# Pairing a minibinder with a Rad50/SbcC-type AAA domain

An exposed β-strand poses a mixed chemical problem: its backbone offers hydrogen bonds, while its side chains alternate between greasy and charged. The target here, a Rad50/SbcC-type AAA domain-containing protein from Leptotrichia, presented such a strand beside a patch of aromatic residues.

Target sequence: MEFYLLEFRLNGIKNIEKTIEISFYKQDIRNFNRENYNVKGIFGRNGIGKTAVIKGIEILRNIVLDSDYLILKSSLLNEIISKKLKECYLSAEFLVVDKNNKKHIFEHSISLKIENGKIIITKEIINKKS

Starting binder sequence: MSDDRPIIEINITRDGDGATVEILYGLLSPDGTVRDYPPDDRAREETLRRIYHQLIFAGRLTPAAVAEIEAELRAEFPDVEFRFSLREA

The predicted pose of the binder on its target:
Amino acid sequence: MEFYLLEFRLNGIKNIEKTIEISFYKQDIRNFNRENYNVKGIFGRNGIGKTAVIKGIEILRNIVLDSDYLILKSSLLNEIISKKLKECYLSAEFLVVDKNNKKHIFEHSISLKIENGKIIITKEIINKKS
Amino acid sequence: MSDDRPIIEINITRDGDGATVEILYGLLSPDGTVRDYPPDDRAREETLRRIYHQLIFAGRLTPAAVAEIEAELRAEFPDVEFRFSLREA
Repeated sequence: MEFYLLEFRLNGIKNIEKTIEISFYKQDIRNFNRENYNVKGIFGRNGIGKTAVIKGIEILRNIVLDSDYLILKSSLLNEIISKKLKECYLSAEFLVVDKNNKKHIFEHSISLKIENGKIIITKEIINKKS
Repeated sequence: MSDDRPIIEINITRDGDGATVEILYGLLSPDGTVRDYPPDDRAREETLRRIYHQLIFAGRLTPAAVAEIEAELRAEFPDVEFRFSLREA
């Protein structure tokens, strides 16, 4: 079973109040070609805070390397959430290719907030696309 | 409060071959009100794992599969209130 992160979105990270969108695959997903999948192209993105981007990439790396699912640890999230906004939204779009080469596209969203000085996960949304 | 229970609410909307699963984490008071509260990591992980397993390998979340997931989660995490809803879009 293969897993490919296609897109990552984040909002409410330090010094970045607008939604940031990071794309890993720019071609039609129906014709997915592993050779066109390029994770390295993300680290050079400009126009946003470098520290916040690096933190977002770290979350992305943990999502991709977690063999079980897109599960985020609260300690990592505490480093990146804007204390001023007190809320953060993370979203990842990914492709699963099962043993029968069947393609499944998911979007996983996580809502976080700061309450009493602690970061808590309040909501998750799993969207399986047709 | 000592009488409050962790709650995980799982609201499933099916849409053809797709689905939207909304999962809400909170603390349930005896009077029925719910406030934001972080889940136990294992309870969250097992909830997500069972849902993804059905969506990947079965392709959908049937009423029978949802009932089985709920029963298994309640058995494994008896201190957590699980509430499932299932509707068609």

The 89-residue binder paired its second strand with target residues Thr122 to Lys128 and laid its first helix across the neighbouring surface. All structures and binding effects were computed, not measured. Each design was compared with the template, the best sequence up to that point. Residues belong to the binder unless assigned to the target.

## The paired strand and flanking loops

The first design, Gly18 to Trp, Val21 to Trp and Ile51 to Tyr, was expected to be a much weaker binder. Both tryptophans, on the paired strand, packed against the target, but helix residue 51 lost its light touch on target Ile126. The pose shifted and Tyr25 lost its backbone hydrogen bond to target Thr122, suggesting that the added bulk disturbed the pairing.

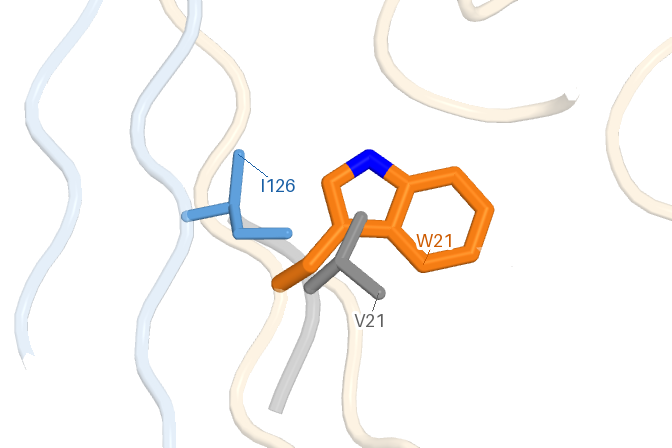
Val21 to Trp beside target Ile126, with the old side chain gray, the new one orange and target residues blue. Each close-up shows one of several predicted models, with close polar atoms joined by dashes; the text follows the consensus of the predictions, so the two can differ.

Two loop replacements, Tyr37 to Phe and Gly59 to Glu, left predicted binding about the same. Residue 37 still only grazed the target. Glu59 kept the backbone hydrogen bond to target Lys128 and added a salt bridge to target Lys102, perhaps too exposed to water to be worth much.

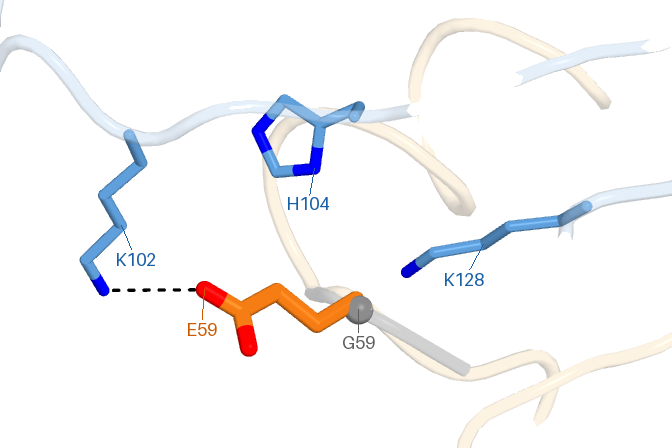
Gly59 to Glu with target Lys102, His104 and Lys128.

Pro38 to Lys, Glu45 to Asp and Phe57 to Ile were likewise expected to make little difference. In the loop, Lys38 rested on target Ile120 as proline had. On the helix, the shorter Asp45 gave up target Ile71 and Ile57 gave up target Met1, so those contacts appeared dispensable.

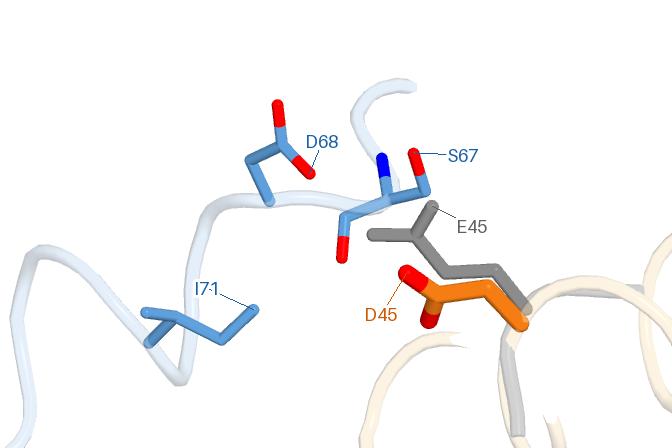
Glu45 to Asp with target Ser67, Asp68 and Ile71.

## Where the helix meets the strand

Combining Glu22 to Arg, Arg44 to Met and Arg49 to Lys gave a design expected to bind far more weakly. No reliable complex emerged. Arg22 put a positive charge where glutamate had lain against target Lys123, and Met44 could not reproduce arginine's salt bridge to target Glu124. Either seemed a likelier cause than residue 49, which had made no lasting contact.

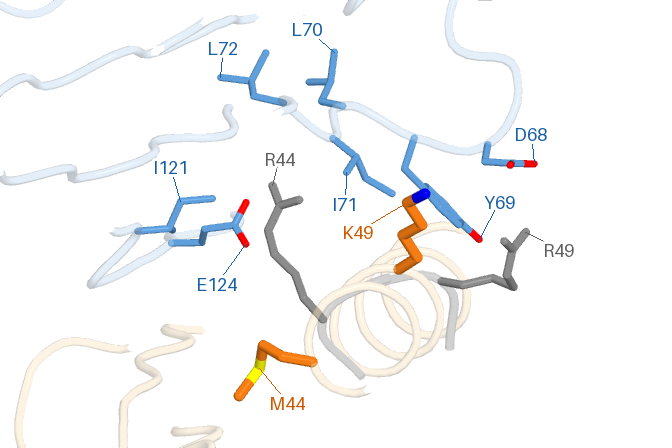
Arg44 to Met and Arg49 to Lys, laid onto the template's pose near target Ile71, Ile121 and Glu124.

A much weaker binder was also predicted for Tyr25 to Leu, Leu48 to Ala and Leu55 to Phe. The model could not place it with confidence. Tyr25 had stretched along target Ile121 to Glu124 and hydrogen-bonded to that glutamate, which a leucine side chain cannot do. On the helix, Leu48 had covered target His108 and Glu124, and Leu55 target Phe106 and Lys128, so several close fits were altered at once.

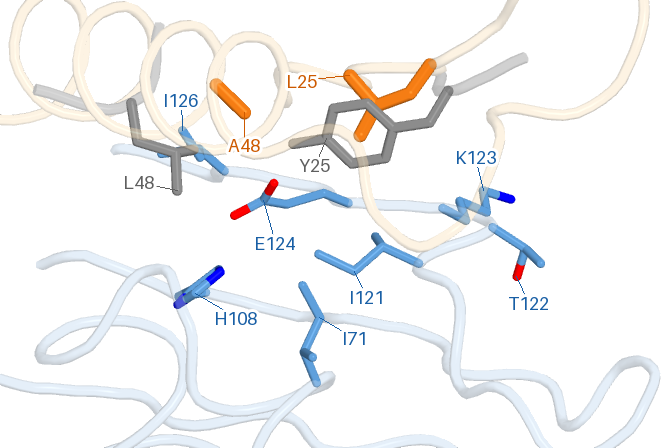
Tyr25 to Leu and Leu48 to Ala with target His108, Ile121, Glu124 and Ile126.

With Glu45 to Asp, His53 to Phe and Glu88 to Asp, expected binding was essentially unchanged. Asp45 again traded packing on target Ile71 for a brush with target Ser67. Residues 53 and 88, on the helix and fourth strand, had no steady target contact before or after.

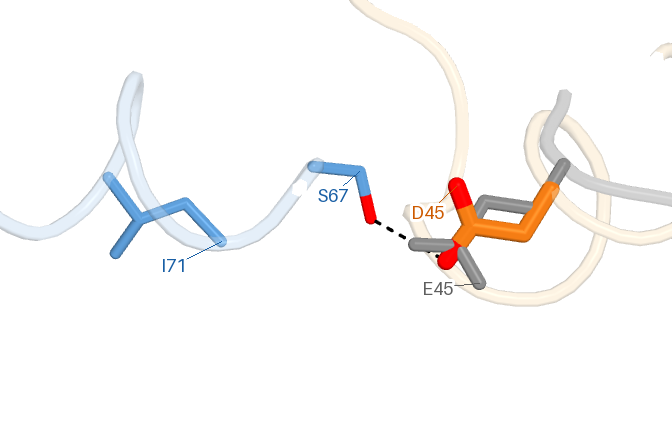
Glu45 to Asp with target Ser67 and Ile71.

Tyr25 to Leu, Arg44 to His and Arg49 to Gln were expected to weaken binding severely. The pose became uncertain. Both side chains that had made polar bonds to target Glu124 were gone, and histidine, shorter and mostly neutral, was probably a poor substitute for arginine.

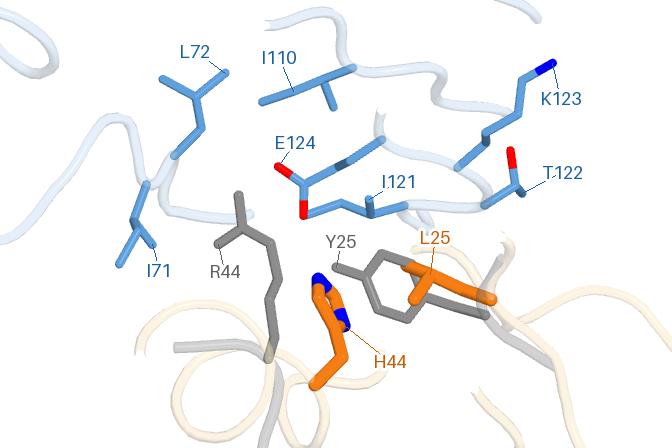
Tyr25 to Leu and Arg44 to His, laid onto the template's pose near target Ile121, Thr122 and Glu124.

## Along the helix

The design with Thr13 to Val, Asp41 to Met and Arg49 to Phe was expected to be a stronger binder and became the template. Asp41, early in the helix, had made no steady contact, whereas the longer, nonpolar methionine packed on target Ser67 and Ile121. Pro39 also settled onto that isoleucine, and Arg44 gained a hydrogen bond to the backbone of target Ile63. Val13 and Phe49 stayed clear of the target, making Met41 the plausible contributor, though it was not tested alone.

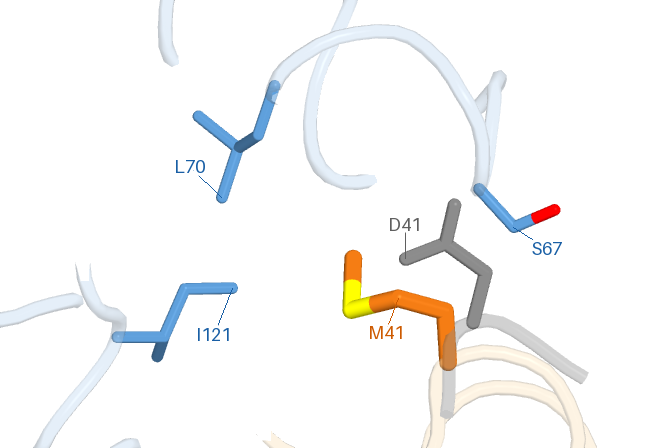
Asp41 to Met with target Ser67, Leu70 and Ile121.

Against this template, Ala19 to Pro, Glu45 to Leu and Leu55 to Phe were predicted to give a far weaker binder. None of the three new residues held a contact. Proline has no backbone NH to donate, which may explain the lost strand pairing with target Lys128. Residue 45 lost its faint contact with target Ser67, and residue 55 its packing on target Phe106 and Lys128.

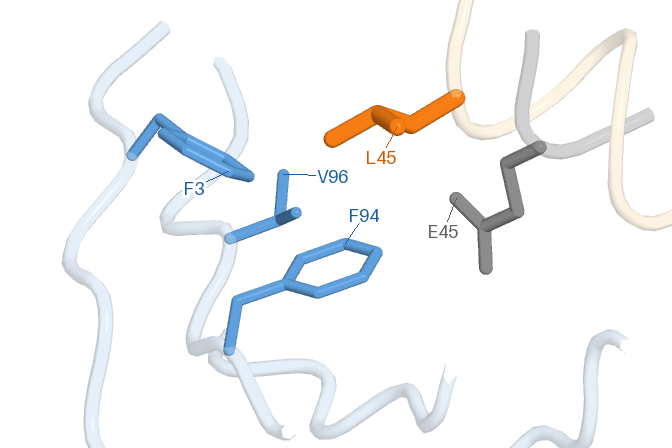
Glu45 to Leu, with the old binder laid onto the new pose and target Phe3, Phe94 and Val96 drawn.

Expected binding fell sharply with Tyr25 to Arg, Leu48 to Asp and Phe57 to Met. No dependable pose was found. Arginine removed the ring lying along the target strand, while Asp48 brought a negative charge to where leucine had touched target Glu124, probably inviting repulsion.

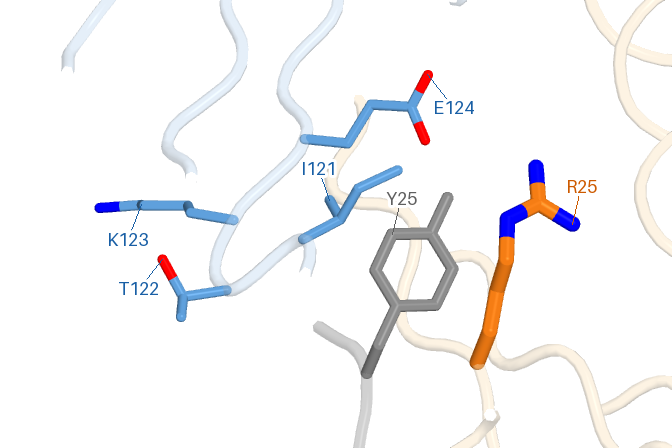
Tyr25 to Arg with target Ile121, Thr122, Lys123 and Glu124.

The next design, Ile23 to Asp, Leu48 to Phe and Ile56 to Phe, was expected to be a much weaker binder too. Its placement was unresolved. Ile23 had paired with and packed on target Glu124, an unwelcoming neighbour for another acid. The new rings may also have crowded the helix against target His108 and Phe106.

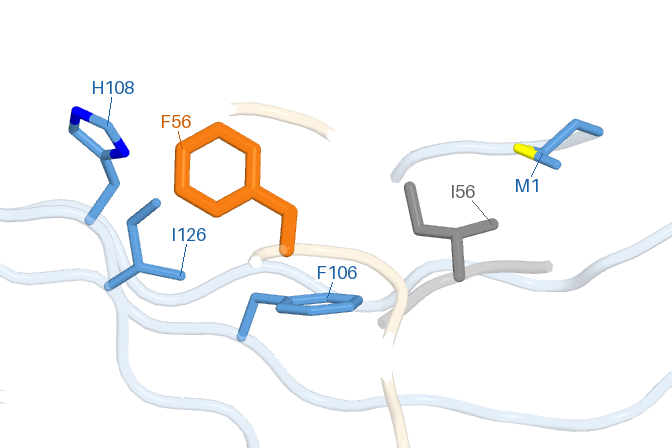
Ile56 to Phe, laid onto the template's pose near target Met1, Phe106, His108 and Ile126.

## Along the paired strand

Pro6 to Asn and Ala19 to Val yielded a binder expected to be stronger, and both were carried into the template. Residue 6, on the first strand, remained away from the target. Val19 kept the backbone pairing with target Lys128, while Asp17 and Gly59 lost their hydrogen bonds to that lysine and Asp17 packed on target Ser130. These contacts did not explain the gain, although valine's preference for β-strands may have helped.

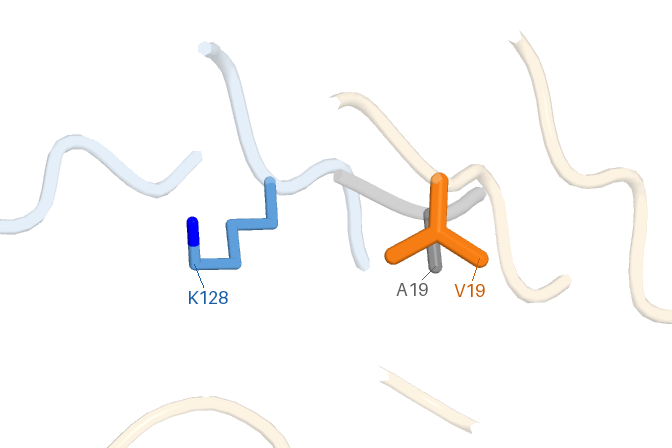
Ala19 to Val beside target Lys128.

For Glu22 to Asp with Glu45 to Leu, the prediction was a much weaker binder. The complex was no longer well defined. Glu22 had formed a salt bridge with target Lys123, which aspartate might have been too short to keep. Leucine could not supply the hydrogen bond that Glu45 now made to target Ser67.

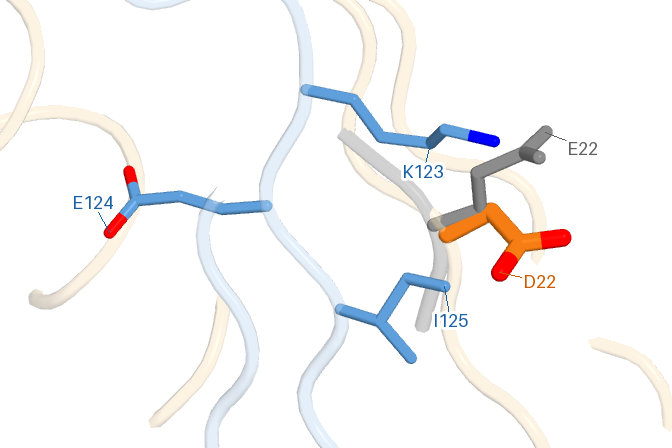
Glu22 to Asp, laid onto the template's pose near target Lys123, Glu124 and Ile125.

## The aromatic patch and its surroundings

Asp36 to Ser, Met41 to Asn and Tyr52 to Leu made a design expected to bind more weakly. Ser36 lost the loop's salt bridge to target Lys113, and Asn41 exchanged packing on target Ile121 for a hydrogen bond to target Asp68. Tyr52 had reached from the helix to target Phe94, Phe106, His108 and Ile126, hydrogen-bonding to the histidine. Leucine retained only the isoleucine contact, apparently too small to span the patch.

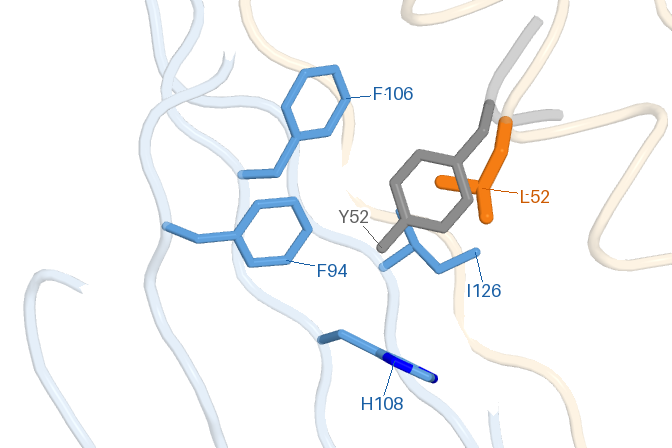
Tyr52 to Leu with target Phe94, Phe106, His108 and Ile126.

A far weaker binder was expected from Asp36 to Ser, Met41 to Asp and Ile56 to Leu. The salt bridge to target Lys113 disappeared again, Asp41 lost methionine's packing, and Glu45 lost its bond to target Ser67. Leu56 kept target Phe106 and added target Val96, so the other two replacements looked more suspect.

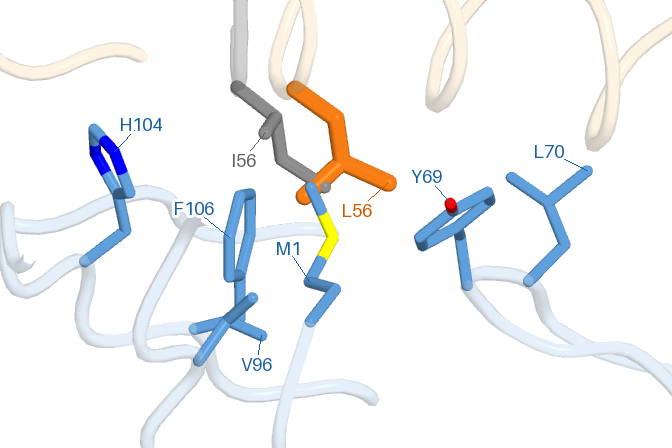
Ile56 to Leu with target Val96, His104 and Phe106.

On the helix, Arg42 to Gln and Arg44 to Gln lowered the expected binding strength. Residue 42 went from no steady contact to grazing target Ser67. Gln44 still hydrogen-bonded to target Glu124, but lost the salt bridge, the packing on target Ile121 and the bond to the backbone of target Ile63. Arginine's charge and reach both seemed useful.

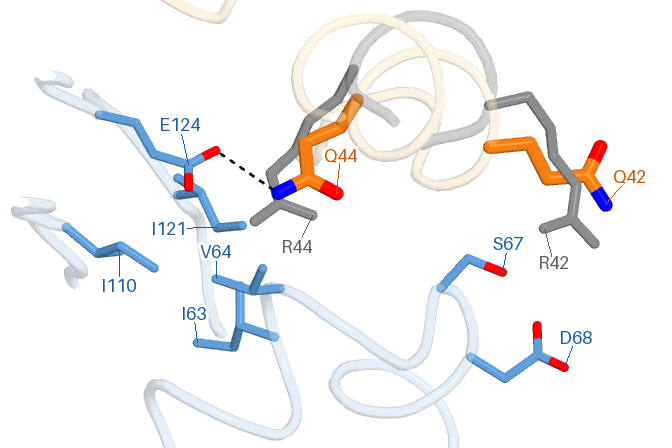
Arg42 to Gln and Arg44 to Gln with target Ile63, Ser67, Ile121 and Glu124.

Arg44 to Asn, Tyr52 to Phe and Gly59 to Ile were expected to produce a much weaker binder. The model settled on no convincing pose. Asn44 lacked arginine's length and charge, Phe52 lacked the hydroxyl for target His108, and Ile59 added bulk to a loop beside target Lys128. Their effects could not be separated.

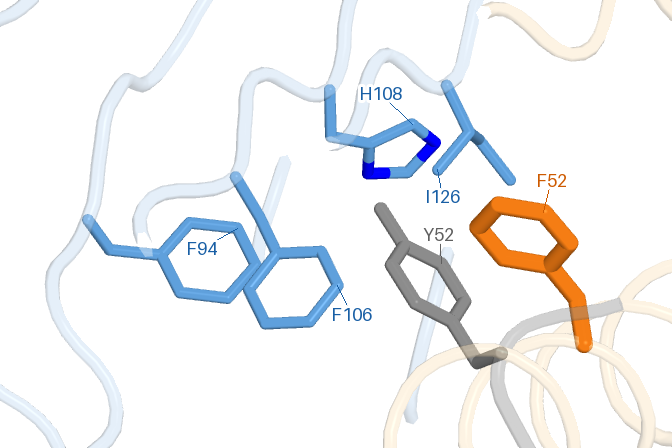
Tyr52 to Phe with target Phe94, Phe106, His108 and Ile126.

## What the target asks of a binder

The best design carried Pro6 to Asn, Thr13 to Val, Ala19 to Val, Asp41 to Met and Arg49 to Phe. Its interface was confidently modelled, and it was expected to be a much stronger binder than the starting sequence.

Final binder sequence: MSDDRNIIEINIVRDGDGVTVEILYGLLSPDGTVRDYPPDMRAREETLFRIYHQLIFAGRLTPAAVAEIEAELRAEFPDVEFRFSLREA

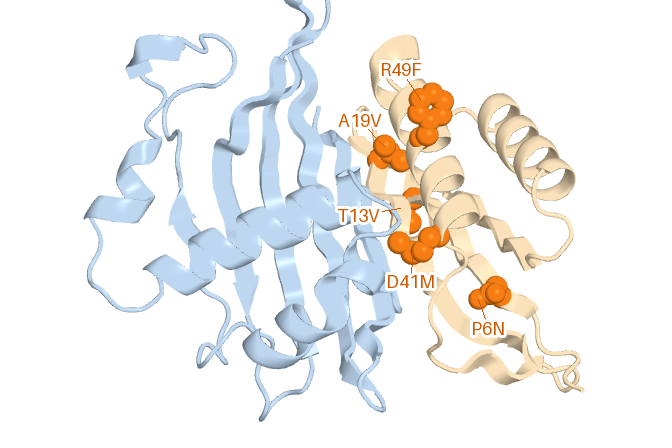
The final complex, with the target pale blue, the binder pale orange and side chains that differ from the start as orange spheres.

Because replacements came in groups, the preferences at single positions remained inferences. The predictions favored unbroken backbone pairing through Val19, Val21, Ile23 and Tyr25, with Glu22 facing target Lys123 and Asp36 facing target Lys113. Around target Glu124 they favored the hydrogen-bonding ring of Tyr25, the long cation of Arg44 and the nonpolar Leu48. They also favored Met41 against target Ile121, an acid at 45, and Tyr52 on the aromatic patch, flanked by aliphatic residues at 55 and 56.

Positions 37, 38, 53, 57 and 88 tolerated some change. The predictions argued against proline or very bulky residues in the paired strand, acids beside target Glu124, new rings at 48, 55 or 56, and any shortening of Arg44.